# Changes to a nanobody against a PTS EIIB type-2 domain

Target, a PTS EIIB type-2 domain-containing protein from the Terrabacteria group (possibly one domain of it): MKIVAVTACAGGIAHSYMAAEAIKKSAKKAGDEAKVEIQGSMGLENRLKQSEIDEADMVLLVANIAVREIGRFKGKKIVEIDPGKFVADGDKSLLLAKEKGGFIPTNQ

Starting nanobody, numbered sequentially rather than by an antibody scheme: QVQLQESGGGLVQAGGSLRLSCAASGNTFGVDVYGWYRQAPGKEREFVAGIALGELQYADSVKGRFTISRDNAKNTVYLQMNSLKPEDTAVYYCAAVDRIRSPLYWGQGTQVTVSS

Backbone model:
């Protein structure tokens, strides 16, 4: 899959970096492409290009605060996962995101 | 490869202090984001404190009591834990990110037990 993601965490940027690396690690393991933007007090790092957003199968918001410039994702499949969950277990969180997005069956 | 080794855990009474250390070794060039996480029995691992590019970050539950710091000369990150409470009892894990090579590293953890 092609995934674009945003990490944004309250109180600072270290946890957002941890979450961004957890996303990239789990996506690589799953054979997915992931591009991850980090939103901090000083601005946006690795800002997503509109072409990358438009081509993505899923927009993954890994945030515990409001994501800036959310209008860029209008019309896309948006899934939200807590940053702490992604850092704790990135592979499980990626599977959960795909389930929530309707890309894999819900486990019932 | 980068190895992280935590130390400084132990048993302490409520109101006491401990200082955790996380020594980084191996190919540490480019490793510039560190964090402390903790996991109590039956709970998910949670963020405690982090340091990235000189910026400090704390979970709300530890603000004012815990301080993260880094000694670049020793490749070591510290967590100074003051005014400890029984609810701080957990295994504390050091984590590190290499932003260039994109791996996330974990230590094996150190037990902190705070008694009433």
């Amino acid at each position: 899959m092609k995934i674009v993601a945003v990490t944004a965490c309250a109180g600072g940027i270290a946890h957002s970096y941890m979450a961004a690396e957890a996303i990239k690690k789990s996506a690589k393991k799953a054979g997915d492409e992931a591009k991850v933007e980090i939103q901090g007090s000083m601005g946006l790092e690795n800002r997503l290009k509109q072409s990358e957003i438009d081509e993505a199968d899923m927009v993954l918001l890994v945030a515990n605060i409001a994501v800036r410039e959310i209008g860029r994702f209008k019309g896309k499949k948006i899934v939200e996962i807590d940053p702490g969950k992604f850092v704790a277990d990135g592979d499980k969180s990626l599977l959960l995101a795909k389930e929530k997005g309707g890309f894999i069956p819900t486990n019932q | 490869q980068v190895q992280l080794q935590e130390s400084g855990g132990g048993l302490v009474q409520a109101g006491g202090s401990l200082r955790l250390s996380c020594a980084a070794s191996g190919n540490t060039f480019g490793v510039d984001v560190y964090g402390w996480y903790r996991q109590a029995p039956g709970k998910e691992r949670e963020f405690v404190a982090g340091i990235a590019l000189g910026e400090l970050q704390y979970a709300d539950s530890v603000k004012g009591r815990f301080t993260i710091s880094r000694d670049n000369a020793k490749n070591t990150v510290y967590l100074q834990m003051n005014s400890l409470k029984p609810e701080d009892t957990a295994v504390y894990y050091c984590a590190a990110v290499d932003r260039i090579r994109s791996p996330l590293y974990w230590g094996q953890g150190t037990q902190v037990t705070v008694s009433s």

The site on the target was mostly helical, taking in I13, A14, H15, Y17, M18, E21, A22, K24, K25 and K28, along with G84, K85, V87 and A88. Loops supplied G11, G12 and E45. All structures and binding effects described here were computed, not measured.

The starting nanobody, the first lead, met the target through all three CDRs and its framework. Framework Y37 hydrogen-bonded to target H15, and framework E44 formed a salt bridge with target K85.

## 1. V33→P/Y34→L/A52→R

The modelled interface deteriorated with V33→P/Y34→L/A52→R. In CDR1, P33 added target M18 to valine's contacts, while position 34 stayed marginal. In CDR2, R52 gained a hydrogen bond to target Y17 and a salt bridge with target E45. However, binder R99 lost its own bridge to E45, binder L53 left Y17, and the E44 bridge to target K85 disappeared. The new arginine may have displaced existing interactions.

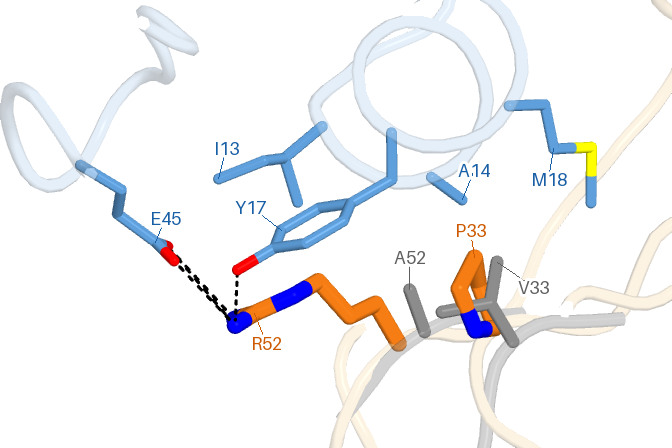
A52→R and V33→P near target I13, A14, Y17, M18 and E45, with old side chains gray, new ones orange and target residues blue. Only one of the repeated predictions is pictured each time, with dashes for its possible hydrogen bonds; the description keeps to bonds found in a majority of the models.

## 2. Y34→I

Y34→I weakened the modelled interaction. The CDR1 tyrosine had only brushed target A14 and M18, and isoleucine brushed M18 alone. So small a difference suggested that the ring mattered more for supporting the loop.

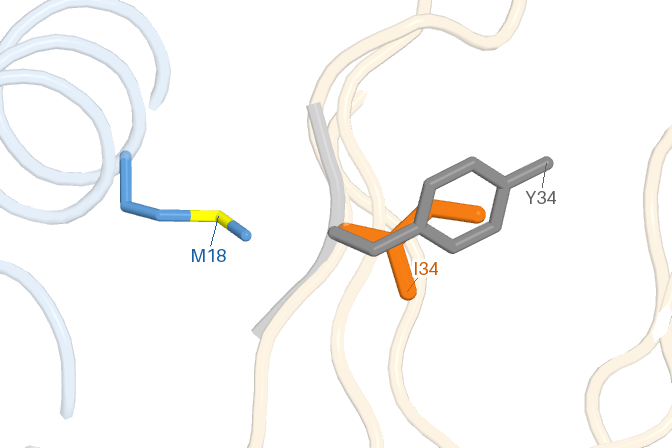
Y34→I beside target M18.

## 3. S102→T

With S102→T in CDR3, the modelled interface deteriorated. Both residues grazed target E21 and K24, so the contacts did not explain the loss.

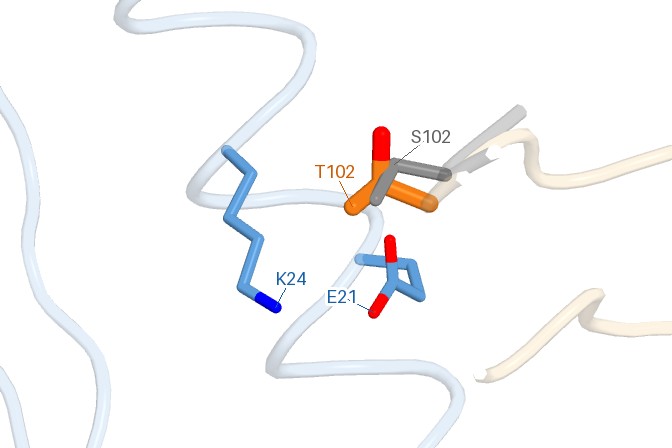
S102→T beside target E21 and K24.

## 4. D98→F

D98→F made the modelled interaction much weaker. The CDR3 aspartate had lightly touched target E21, whereas phenylalanine held no lasting contact. Replacing a small charged group with an aromatic ring may have disturbed the loop's shape.

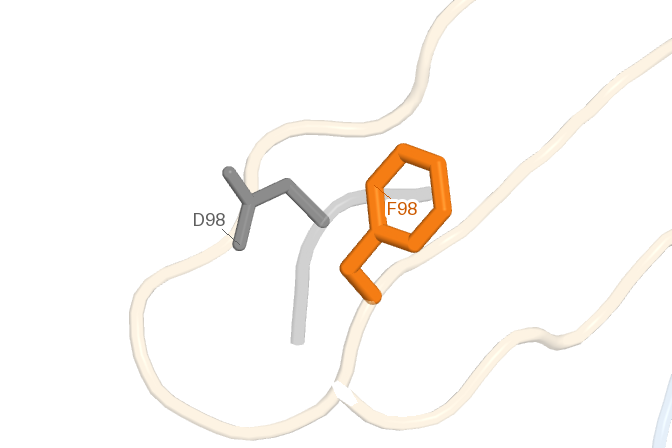
D98→F, with no target residue close enough to draw.

## 5. P103→E

P103→E improved the modelled interface, and this mutant became the current lead. Old and new CDR3 residues alike only skimmed target E21, leaving the gain unexplained by direct contact. Greater backbone freedom, or an acid near target K24 and K25, may have helped. In this lead, neighboring binder S102 hydrogen-bonded to target E21 and K24.

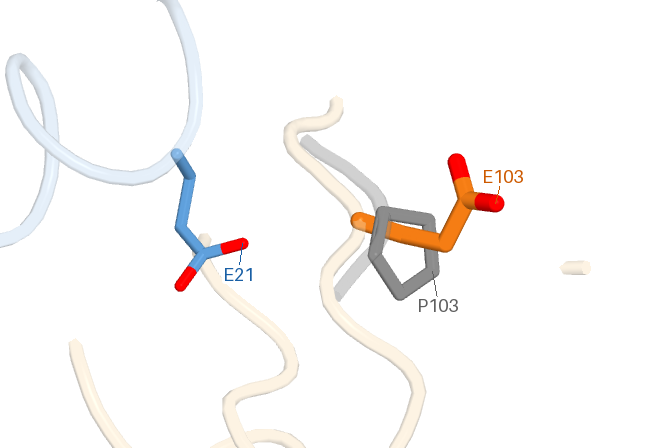
P103→E beside target E21.

## 6. G50→A/S102→P/L104→V

The modelled interface deteriorated sharply under G50→A/S102→P/L104→V, and the mutant could not be placed reliably on the target. In the current lead, G50 of CDR2 lay at the edge of target A14, and L104 of CDR3 rested against target A22. Proline could not have kept serine's hydrogen bonds, but no single change could be blamed.

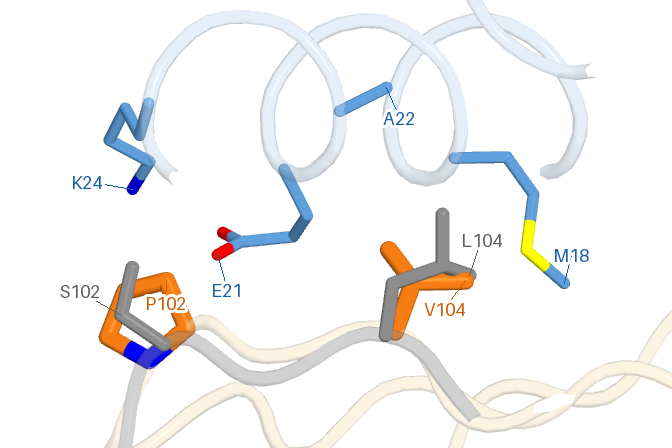
L104→V and S102→P laid onto the earlier design's pose, with target M18, E21, A22 and K24.

## 7. G35→Y/I51→L/L56→E

G35→Y/I51→L/L56→E left the modelled interaction far weaker, with no dependable binding orientation. The original residues, in CDR1 and CDR2, had faint contacts with target M18, A14 and G11, respectively. Crowding by a tyrosine in place of glycine was one plausible cause.

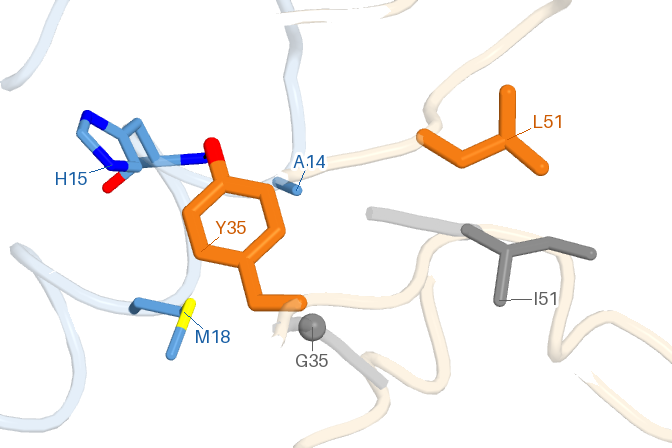
G35→Y and I51→L near target A14, H15 and M18.

## 8. A96→E

A96→E left the modelled interface about as good as before. Either residue at this CDR3 position scarcely reached target M18, which may explain why a charge was tolerated. Binder A52 picked up contact with target I13, but the change was not kept.

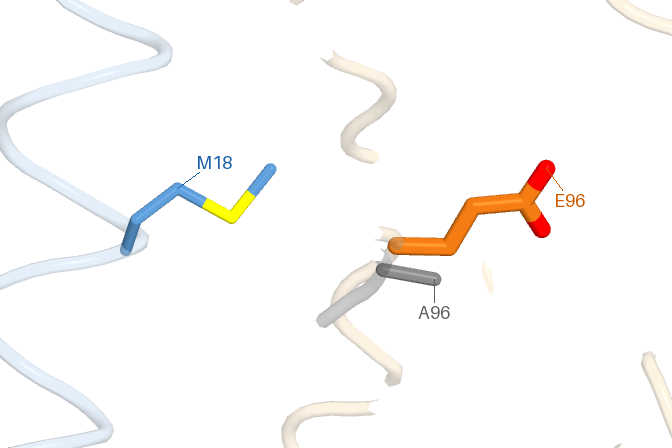
A96→E beside target M18.

## 9. L56→A

The modelled interaction held steady with L56→A. Shortening this CDR2 side chain removed only a glancing contact with target G11, apparently a dispensable one. The current lead kept leucine.

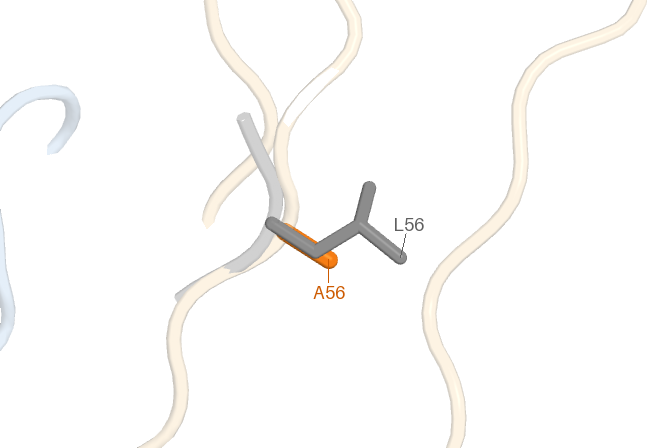
L56→A, with no target residue within drawing range.

## 10. V97→A/S102→G/L104→M

Together, V97→A/S102→G/L104→M weakened the modelled interaction. Within CDR3, A97 lost valine's contact with target M18, and G102 gave up the hydrogen bonds to target E21 and K24. M104 extended beyond target A22 to M18 and V87, and made a backbone hydrogen bond to target K25. These gains, and others elsewhere, apparently did not repay the losses.

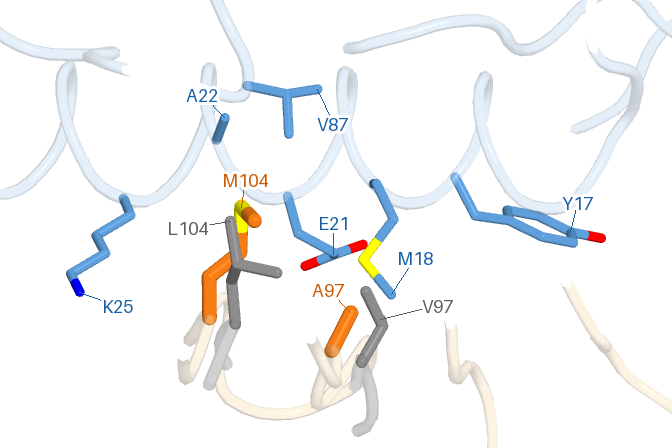
L104→M and V97→A among target Y17, M18, E21, A22, K25 and V87.

## 11. A52→S

After A52→S, the modelled interface deteriorated. Alanine had nestled against target A14 and Y17, but serine made only loose contact, and binder L53 also lost Y17. A hydroxyl seemed poorly suited to this nonpolar patch.

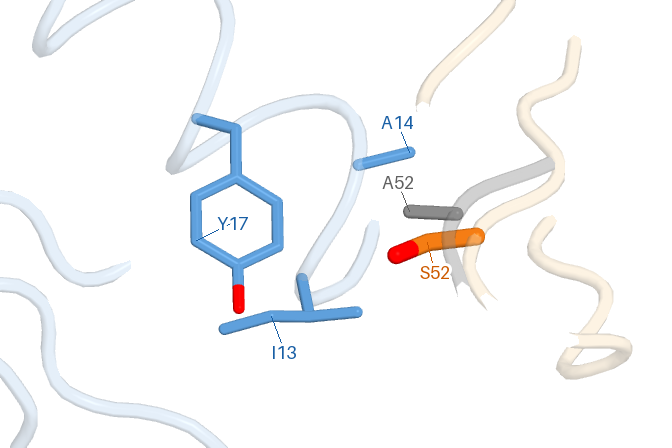
A52→S near target I13, A14 and Y17.

## 12. V97→W

V97→W greatly weakened the modelled interaction, leaving no trustworthy pose. Valine had fitted against target M18 and E21, where the much larger indole probably lacked room.

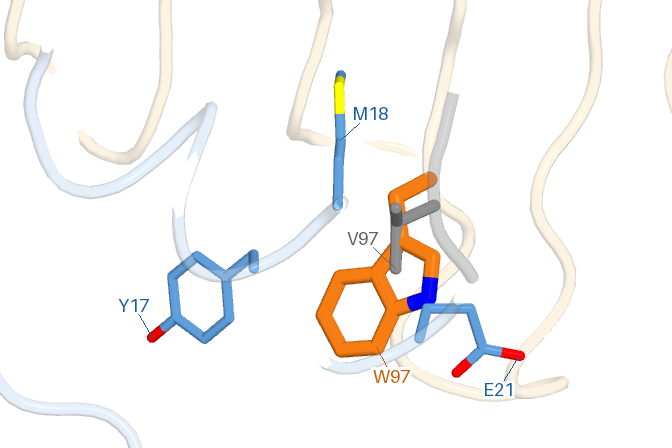
V97→W near target Y17, M18 and E21.

## 13. E55→I

The modelled interaction got stronger with E55→I, which joined E103 in the current lead. The CDR2 glutamate had hydrogen-bonded to target S41 and the backbone of target I13. Isoleucine instead lay against target I13 and M42, suggesting that covering these hydrophobic side chains was worth more than the polar bonds.

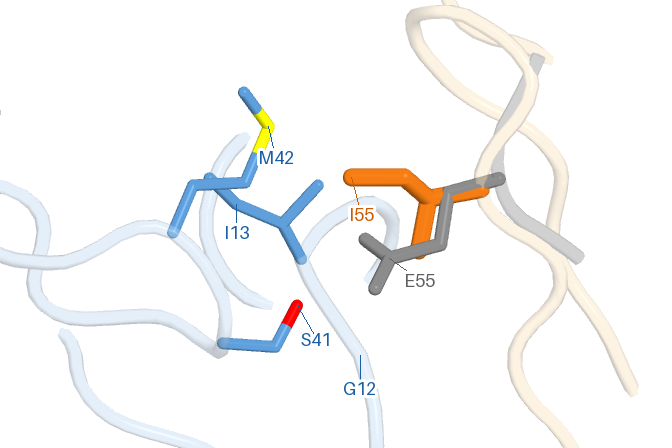
E55→I among target G12, I13, S41 and M42.

## 14. I55→R/R99→K/S102→T

I55→R/R99→K/S102→T made the modelled interaction weaker. R55 traded the hydrophobic contacts for a hydrogen bond to target S41. In CDR3, K99 still leaned on target Y17 but lost arginine's hydrogen bond to it and the salt bridge with target E45. T102 settled against target K24, while binder Q57 lost bonds to the backbone of target A10 and H15. Any of the losses could have contributed.

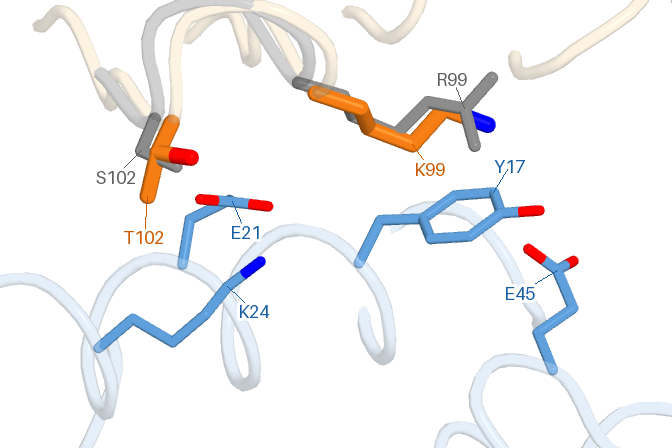
R99→K and S102→T near target Y17, E21, K24 and E45.

## 15. L53→F/Q57→S/S102→T

L53→F/Q57→S/S102→T improved the modelled interface, and the current lead took all three changes. In CDR2, F53 kept leucine's contact with target Y17, now ring against ring. Glutamine 57 had hydrogen-bonded to the backbone of target A10, A14 and H15, whereas the shorter serine bonded to that of I13 and A14. T102 pressed against target K24 and K25.

Binder F47 gained contact with target G11, though I55 lost target M42, and R99 lost its hydrogen bond to target Y17 and approached the like-charged K24. Since S102→T alone had hurt the starting design, its effect may depend on context, or the other changes may have outweighed it.

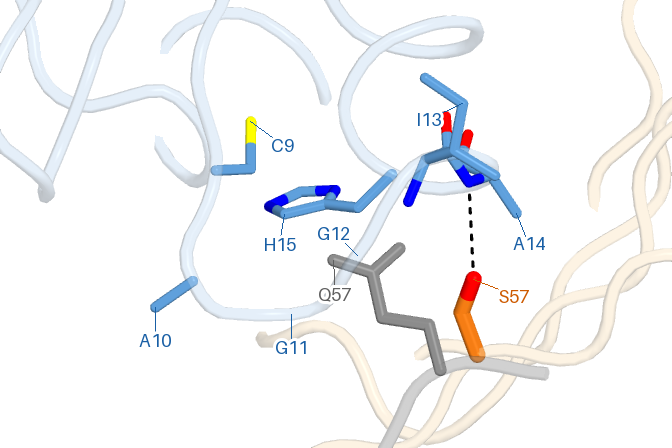
Q57→S beside target C9, A10, G11, G12, I13, A14 and H15.

## 16. T102→V

T102→V made no appreciable difference to the modelled interface. Valine, similar in shape, kept the contacts with target K24 and K25, implying that the hydroxyl was unnecessary here. Threonine stayed.

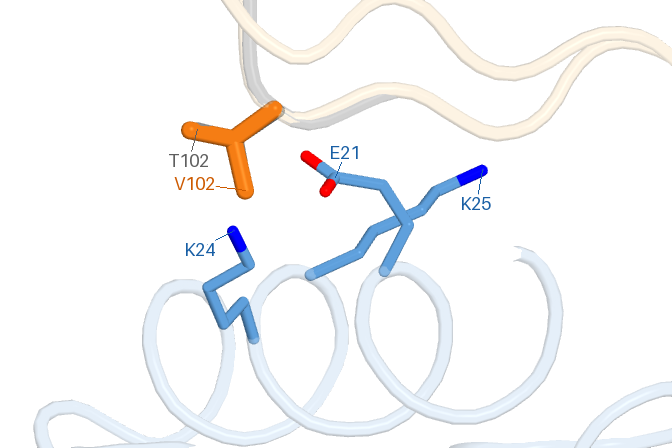
T102→V near target E21, K24 and K25.

## The final design

The best design was mutant 15, carrying L53→F/E55→I/Q57→S/S102→T/P103→E. Its modelled interface was confidently predicted and far better than the starting one, with binder E103 now forming a salt bridge to target K25.

Final sequence: QVQLQESGGGLVQAGGSLRLSCAASGNTFGVDVYGWYRQAPGKEREFVAGIAFGILSYADSVKGRFTISRDNAKNTVYLQMNSLKPEDTAVYYCAAVDRIRTELYWGQGTQVTVSS

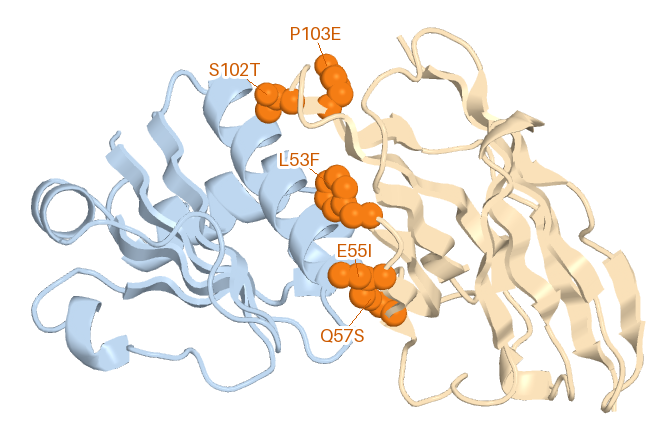
The final complex, with the target pale blue, the binder pale orange and side chains that differ from the start as orange spheres.

## What the predictions favored

The predictions favored close nonpolar cover of the target's I13–M18 stretch. On the binder, this meant hydrophobic I55 on target I13, small A52 on A14 and Y17, and compact V97 on M18, with V33 and F53 also meeting Y17. Framework Y37, F47 and W106 covered target H15 and V87 throughout the start and final designs, and S57 supplied hydrogen bonds to the target backbone.

Around this core, the favored design paired complementary charges: binder R99 with target E45, E44 with K85, and E103 with K25. Threonine or valine at binder position 102 suited the stems of target K24 and K25.

The predictions argued against great bulk at binder position 97, a polar residue at 52, and the changes tried at Y34 and D98, although those two hardly touched the target. Extra contacts were no guarantee of a stronger modelled interaction when they came at the cost of existing ones.